Engineer: What surface of the target does the binder cover?

Analyst: It covers a stretch of strands, with neighbouring helices and loops, on a DUF4440 domain-containing protein from Gammaproteobacteria. The surface mixes aromatic and aliphatic side chains with several arginines. Every structure and change in binding here comes from computation, with nothing measured in the lab.

Engineer: The target sequence is MNKLMCTLLVLMILPGCKKSEDLETSVNNRWQAVVENDLEKAYEYFSPGYKKIENLLSYRNRIATAKINMNWTSGKYKSAQCETDSDTDTVSTCKVQVQVAYTYTFPRRSMGTVGTESVVVEDWIQVKGKWYLVPKER

The starting minibinder is QDIVKKVLKLVVKVGENSEEKEEESSFSTVVLRMVLDAMEENGGEMSEDKIVAIVKRKSRAFYKLLNSA

Predicted starting complex, target first:
Amino acid sequence: MNKLMCTLLVLMILPGCKKSEDLETSVNNRWQAVVENDLEKAYEYFSPGYKKIENLLSYRNRIATAKINMNWTSGKYKSAQCETDSDTDTVSTCKVQVQVAYTYTFPRRSMGTVGTESVVVEDWIQVKGKWYLVPKER
Amino acid sequence: QDIVKKVLKLVVKVGENSEEKEEESSFSTVVLRMVLDAMEENGGEMSEDKIVAIVKRKSRAFYKLLNSA
């Protein structure tokens, strides 16, 4: 009797743990969305405050313009430096280094297209257990 | 040419002087080509001060574009 109850409890504990998406996964999932041109998904990672400044249509149009010259081909979380407000709420902010591969097409056609990689720094905040991107000022 | 080497040194120097060194130094090749194109449009002769200004302007513009995702 007790052995069957203990087995059920162990099984429920082990497989039943659900946790929110962590920073590395959030950054990688957003970059995958950017690369796949799933801009609705990429936009959903913007902070609530930023979404009041730029709506989805504006974001789609801005990305379409950028893609005249810039094509992001991959993005992968590399590292982060984080700090947490210790006074009241546990709001965490992180500077995230992302390894980004891309092609750049020069406006002058004779110069062609170059493919390379760079490190991009993104600002991420955690609010109520969810990670959000705070875009750099335009 | 000698100008190409000078411009490359300036592009690298601008990347090394940044507090965000990884951001600037990792795309020196693209910025170098942008600067050489701008110099060619001006007939190939420019003061060092104008070259530095172009390097800074092109570097910042490219970073903004790269980070615009």

How do they meet?

Analyst: The binder's second helix lies along target Y104, F106, R108, M111 and V114. Its third helix covers target M70 and Y102, and its tail reaches target W31, V34 and W72.

Engineer: The first trial swaps binder E to D at position 24 and R to M at position 33. What happens?

Analyst: Predicted affinity rises, and this becomes the parent sequence. In the second helix, R33 lay against target F106 and V114 and hydrogen-bonded to the M111 backbone. M33 trades that bond for nonpolar contact with M111 and keeps the other partners. A flexible, uncharged chain plausibly suits this greasy patch. Loop position 24 makes no lasting contact either way, though the swaps aren't tested separately.

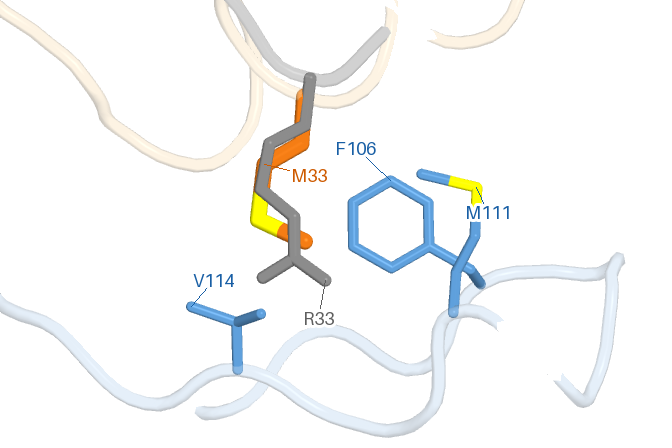
The R to M swap at binder position 33 beside target F106, M111 and V114, with the old side chain gray, the new one orange and target residues blue. Dashes in these pictures mark polar contacts in a single prediction; some don't hold up in repeat predictions, and the text doesn't count them.

Engineer: What about E to L at position 41 with F to W at position 62?

Analyst: That pair is predicted to bind worse. L41 still touches target R108 but cannot form glutamate's salt bridge, which binder E40 takes up. W62, in the third helix, meets target M70, Y102 and Y104 just as phenylalanine does. The larger ring may fit less comfortably, but either swap could be responsible.

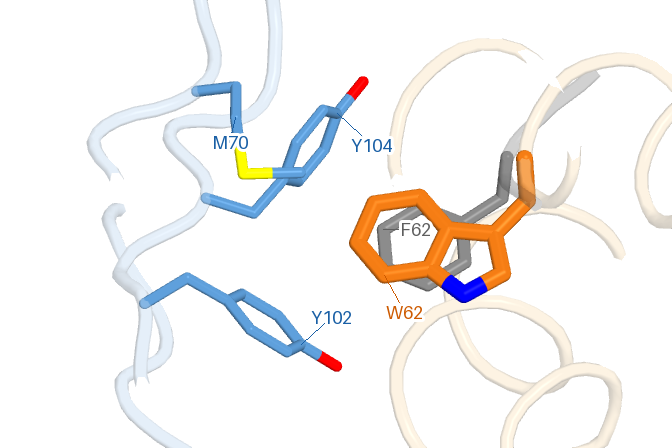
The F to W swap at binder position 62, with target M70, Y102 and Y104.

Engineer: Suppose we swap M to Y at position 33, D to V at 37 and F to V at 62.

Analyst: The modelled interface deteriorates sharply. Y33 keeps methionine's partners, but V37 loses the salt bridge to target R108, and V62 no longer reaches target M70, Y102 or Y104. Emptying that aromatic site is a likely contributor.

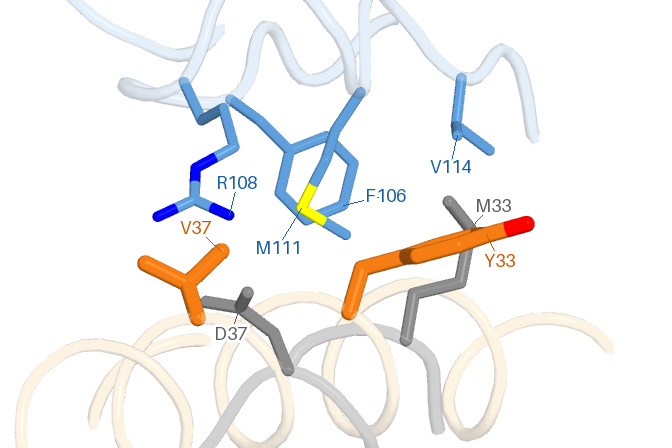
The swaps M to Y at binder position 33 and D to V at 37, with target F106, R108, M111 and V114.

Engineer: And D to E at position 37, K to L at 64 and L to Y at 65?

Analyst: Predicted affinity falls steeply. E37 keeps its charge but trades the salt bridge with target R108 for a backbone hydrogen bond. Y65 retains target A66 while losing M70 and Y104, perhaps because its ring cannot settle where leucine sits. Position 64 only grazes the target before and after.

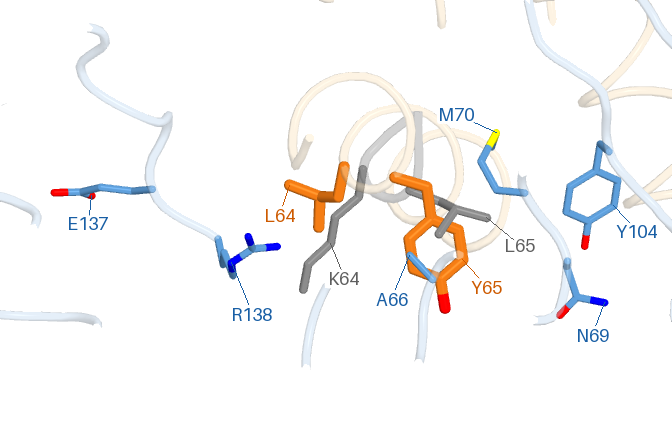
The swaps L to Y at binder position 65 and K to L at 64, with target A66, M70, Y104 and R138.

Engineer: How does the binder take E to D at position 23, F to Y at 62 and S to N at 68?

Analyst: It is predicted to bind much worse. D23 gains contact with target S118, Y62 adds a hydrogen bond to target Y102, and N68 keeps the backbone bond to target R62. However, binder L65 loses target Y104, and binder L66 loses its backbone bond to target W72. The added hydroxyl may displace the helix, though that is only an inference.

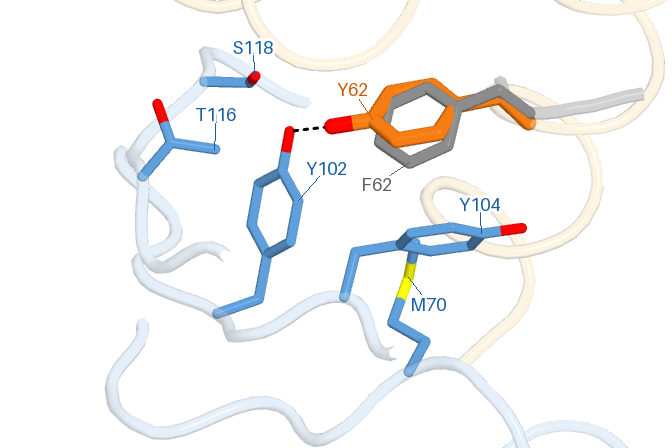
The F to Y swap at binder position 62, with target M70, Y102 and Y104.

Engineer: What comes of E to S at position 23, V to A at 30 and A to M at 69?

Analyst: Together they are predicted to be very harmful. Binder V30 rested against target Y104, F106 and V114, whereas alanine merely brushes the latter two. At the binder's tip, M69 keeps alanine's contacts with target W31, V34 and W72 and extends to E122. Lost packing or a crowded tip could each explain it. Position 23 stays clear of the target.

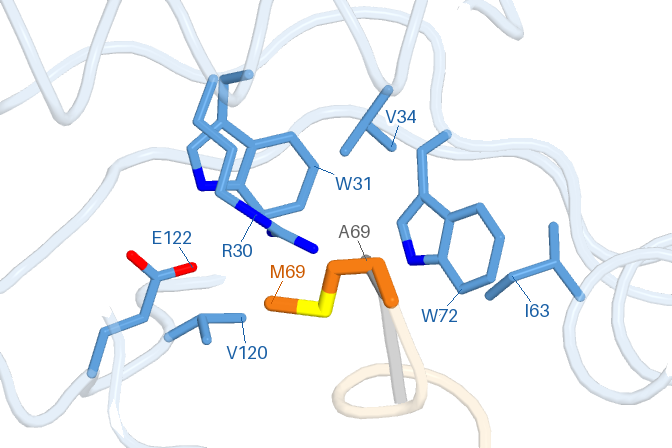
The A to M swap at binder position 69, with target R30, W31, V34, W72 and E122.

Engineer: Now take E to F at position 23, D to H at 37 and A to L at 69.

Analyst: Predicted affinity decreases greatly. F23 finds no partner, and H37 stays beside target R108 without a salt bridge. L69 has the same partners as alanine. Both enlargements of the tip accompany large losses, which suggests limited room, although neither comes alone.

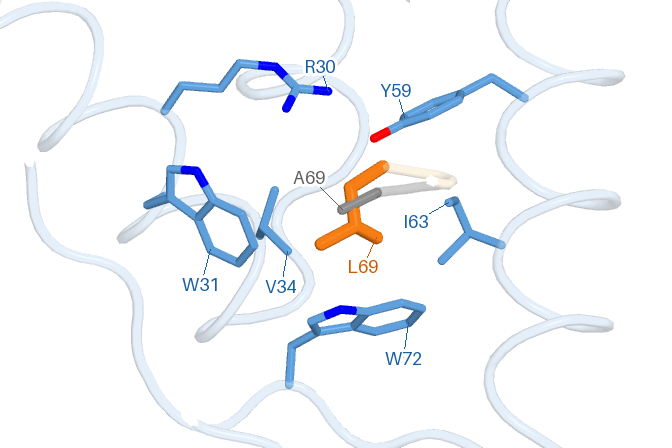
The A to L swap at binder position 69, with target R30, W31, V34, Y59 and W72.

Engineer: What do E to M at position 23 and L to I at 65 do?

Analyst: They are predicted to be harmless, with no clear gain, so the parent sequence stays. Position 23 remains out of contact. I65 keeps target M70 while letting go of A66 and Y104, so M70 may be the partner that matters most here.

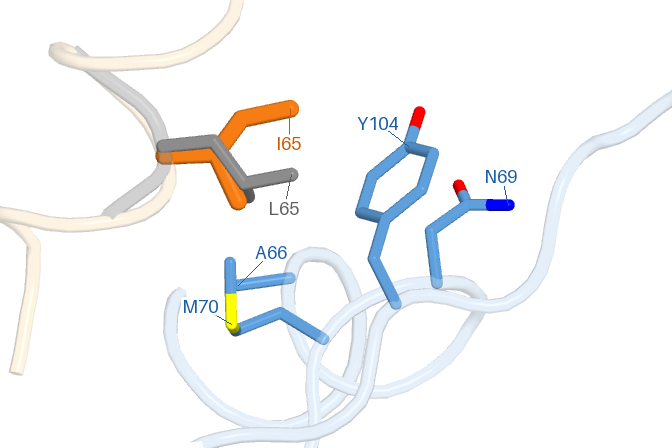
The L to I swap at binder position 65, with target A66, M70 and Y104.

Engineer: How about E to I at position 23, T to F at 29 and E to I at 41?

Analyst: Predicted affinity is essentially unchanged, and the swaps aren't kept. Neither I23 nor F29 engages the target, where T29 skimmed V114. I41 gives up the salt bridge to target R108. That bridge appears dispensable, though new contacts from binder D24 and S26 to target S118 and T116 may compensate.

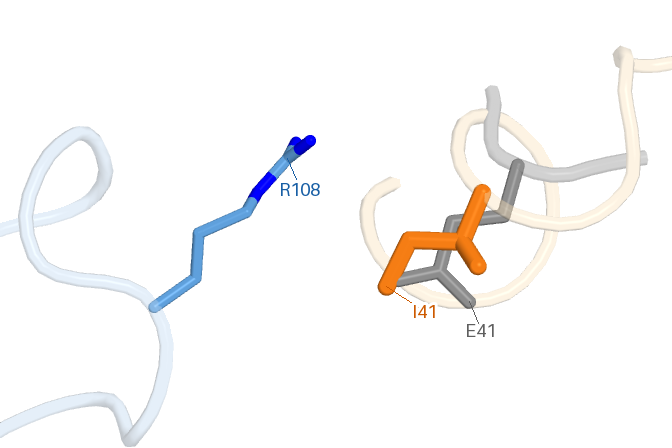
The E to I swap at binder position 41, with target R108.

Engineer: Consider K to H at position 64, N to S at 67 and S to I at 68.

Analyst: The modelled interface deteriorates. H64 and S67 turn glancing contacts with target R138 and V120 into closer ones, and I68 adds target W72 while keeping the backbone bond to R62. These gains don't explain the decline.

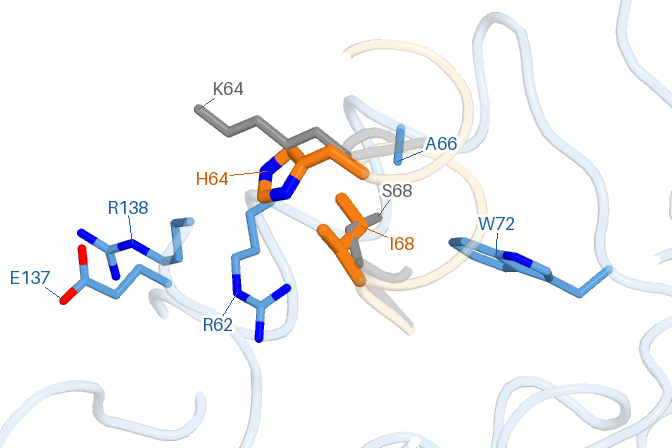
The swaps S to I at binder position 68 and K to H at 64, with target R62, W72 and R138.

Engineer: What follows from S to G at position 26, I to L at 51 and S to A at 68?

Analyst: The design is predicted to bind better and becomes the parent sequence. A68 keeps the backbone bond to target R62 and sets its methyl against W72. G26 lightly meets the target strand from T116 to S118, and neighbouring binder F27 gains a backbone hydrogen bond to S118. Removing the serine side chain may allow a closer approach. Position 51 stays off the interface, and no swap can take sole credit.

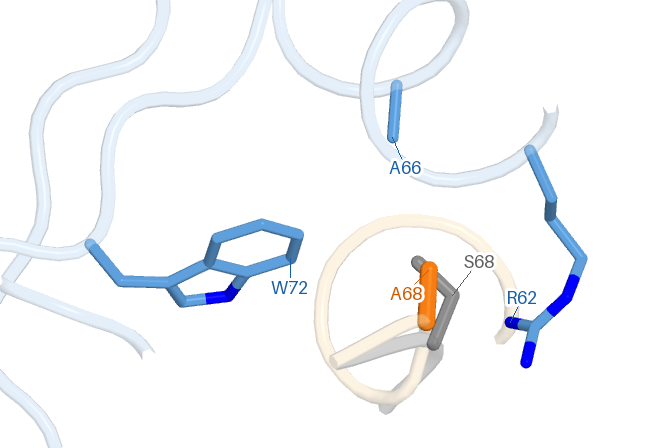
The S to A swap at binder position 68, with target R62, A66 and W72.

Engineer: And M to F at position 33 with F to V at 62?

Analyst: Predicted affinity falls a long way. F33 keeps target F106 and V114 but loses M111, perhaps because a rigid ring adapts less well than methionine. V62 again leaves target M70, Y102 and Y104 without its cover.

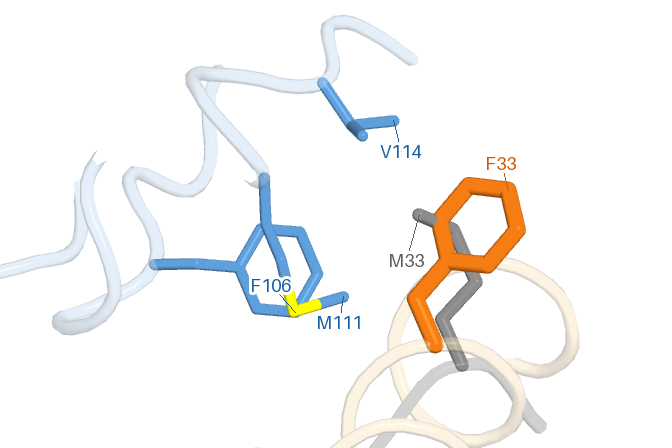
The M to F swap at binder position 33, with target F106, M111 and V114.

Engineer: What about N to E at position 17, E to Q at 22 and L to I at 65?

Analyst: The modelled interface improves, and all three swaps enter the parent sequence. In the loop, Q22 hydrogen-bonds to the backbone of target V119, where glutamate had no lasting contact. An amide can donate such a bond, while a carboxylate cannot. Position 17, in the first helix, is away from the target, and I65 again keeps only target M70. Since isoleucine made little difference earlier, Q22 is a plausible source of the gain.

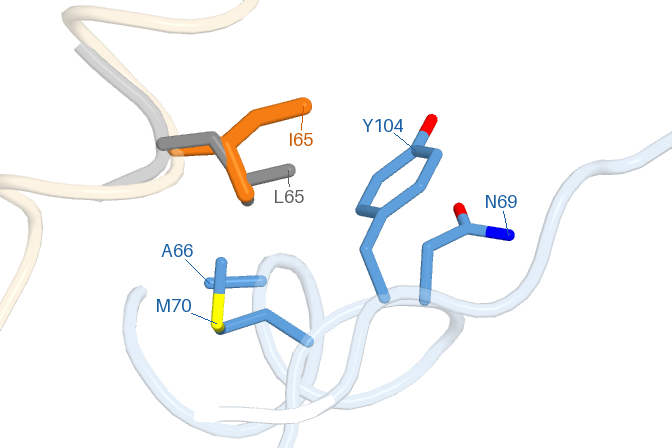
The L to I swap at binder position 65, with target A66, M70 and Y104.

Engineer: Suppose we swap V to T at position 30, M to Y at 34 and D to W at 37.

Analyst: That is predicted to be strongly harmful. T30 and Y34 both lie against target Y104 and F106, with Y34 adding a hydrogen bond to Y104. W37 spreads over target P107, R108 and M111 but loses the salt bridge. Binder D24 and F27 also lose their hydrogen bonds to target V119 and S118, so the added bulk may lever the binder off that strand.

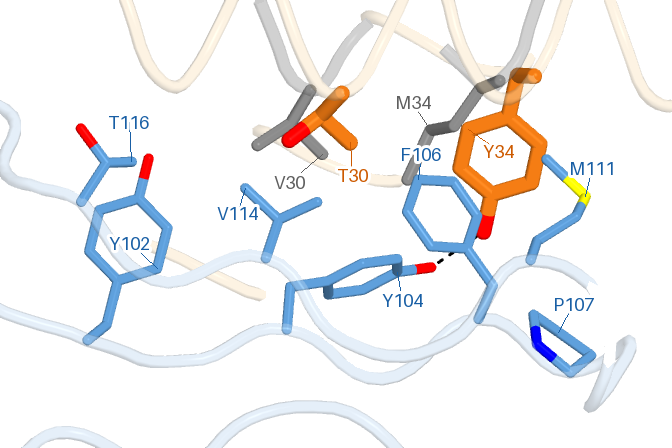
The swaps V to T at binder position 30 and M to Y at 34, with target Y104, F106 and V114.

Engineer: What happens with K to G at position 21 and D to G at 37?

Analyst: Predicted affinity holds about level, and the parent sequence stands. Position 21 has no partner either way. G37 loses the salt bridge to target R108 and the contact with M111, but its backbone hydrogen-bonds to R108. Aspartate therefore seems replaceable here.

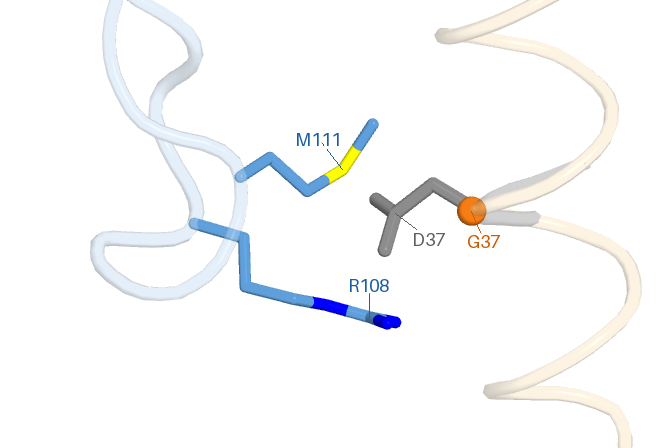
The D to G swap at binder position 37, with target R108 and M111.

Engineer: And D to G at position 37 with F to V at 62?

Analyst: Predicted affinity decreases. G37 now only brushes target M111, and V62 loses target M70, Y102 and Y104. Because glycine was tolerated in the previous trial, the missing ring is the likelier cause.

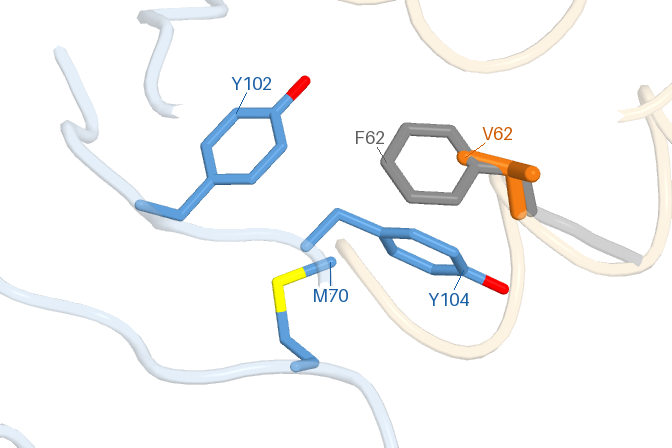
The F to V swap at binder position 62, with target M70, Y102 and Y104.

Engineer: How do M to K at position 33, L to H at 36 and D to G at 37 fare?

Analyst: The design is predicted to bind far worse. K33 keeps target F106 and hydrogen-bonds to the M111 backbone, but loses methionine's nonpolar contact with M111 and V114. H36 has no partner, and G37 only skims target R108 and M111. A positive charge on this greasy patch, near R108 and without the aspartate, is a reasonable suspect.

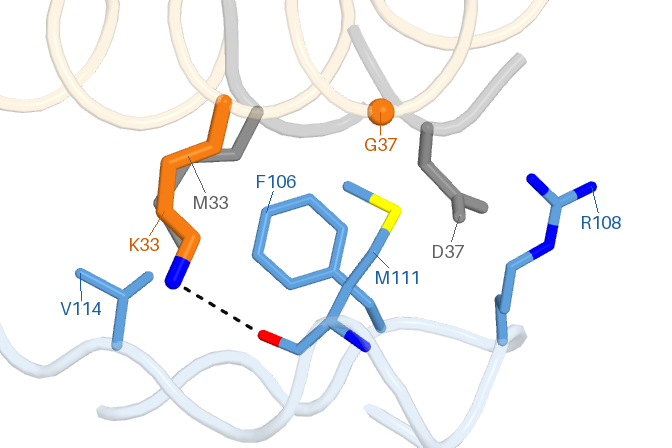
The swaps M to K at binder position 33 and D to G at 37, with target F106, R108, M111 and V114.

Engineer: Which design comes out best overall?

Analyst: The one from the thirteenth trial, which also carries the swaps from the first and eleventh. It is predicted to bind far better than the start, with a confidently modelled interface.

Its sequence is QDIVKKVLKLVVKVGEESEEKQEDSGFSTVVLMMVLDAMEENGGEMSEDKLVAIVKRKSRAFYKILNAA

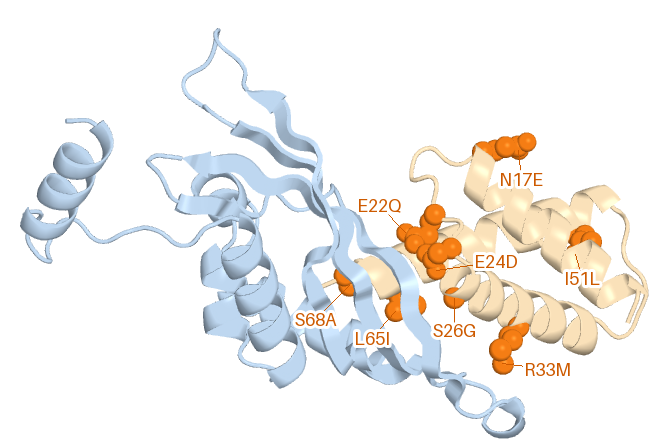
The final complex, with the target pale blue, the binder pale orange and the side chains that differ from the start as orange spheres.

Engineer: So what does this target want from a binder?

Analyst: The predictions favor a nonpolar core: binder F62 against target M70, Y102 and Y104, leucine or isoleucine at 65 and L66 over target M70, and V30, M33 and M34 along the patch from target Y104 to V114. They favor small alanines at 68 and 69 beside target W72. Binder Q22, D24 and F27 supply hydrogen bonds to target S118 and V119, with glycine at 26 perhaps making room. Acids at 37 and 41 complement target R108, though each seems individually dispensable.

The predictions argue against replacing F62, putting rings or positive charge at 33, and adding bulk at 37, 68 or 69. Because the swaps come in groups, these preferences are inferred, and extra contacts alone are a poor guide to predicted affinity.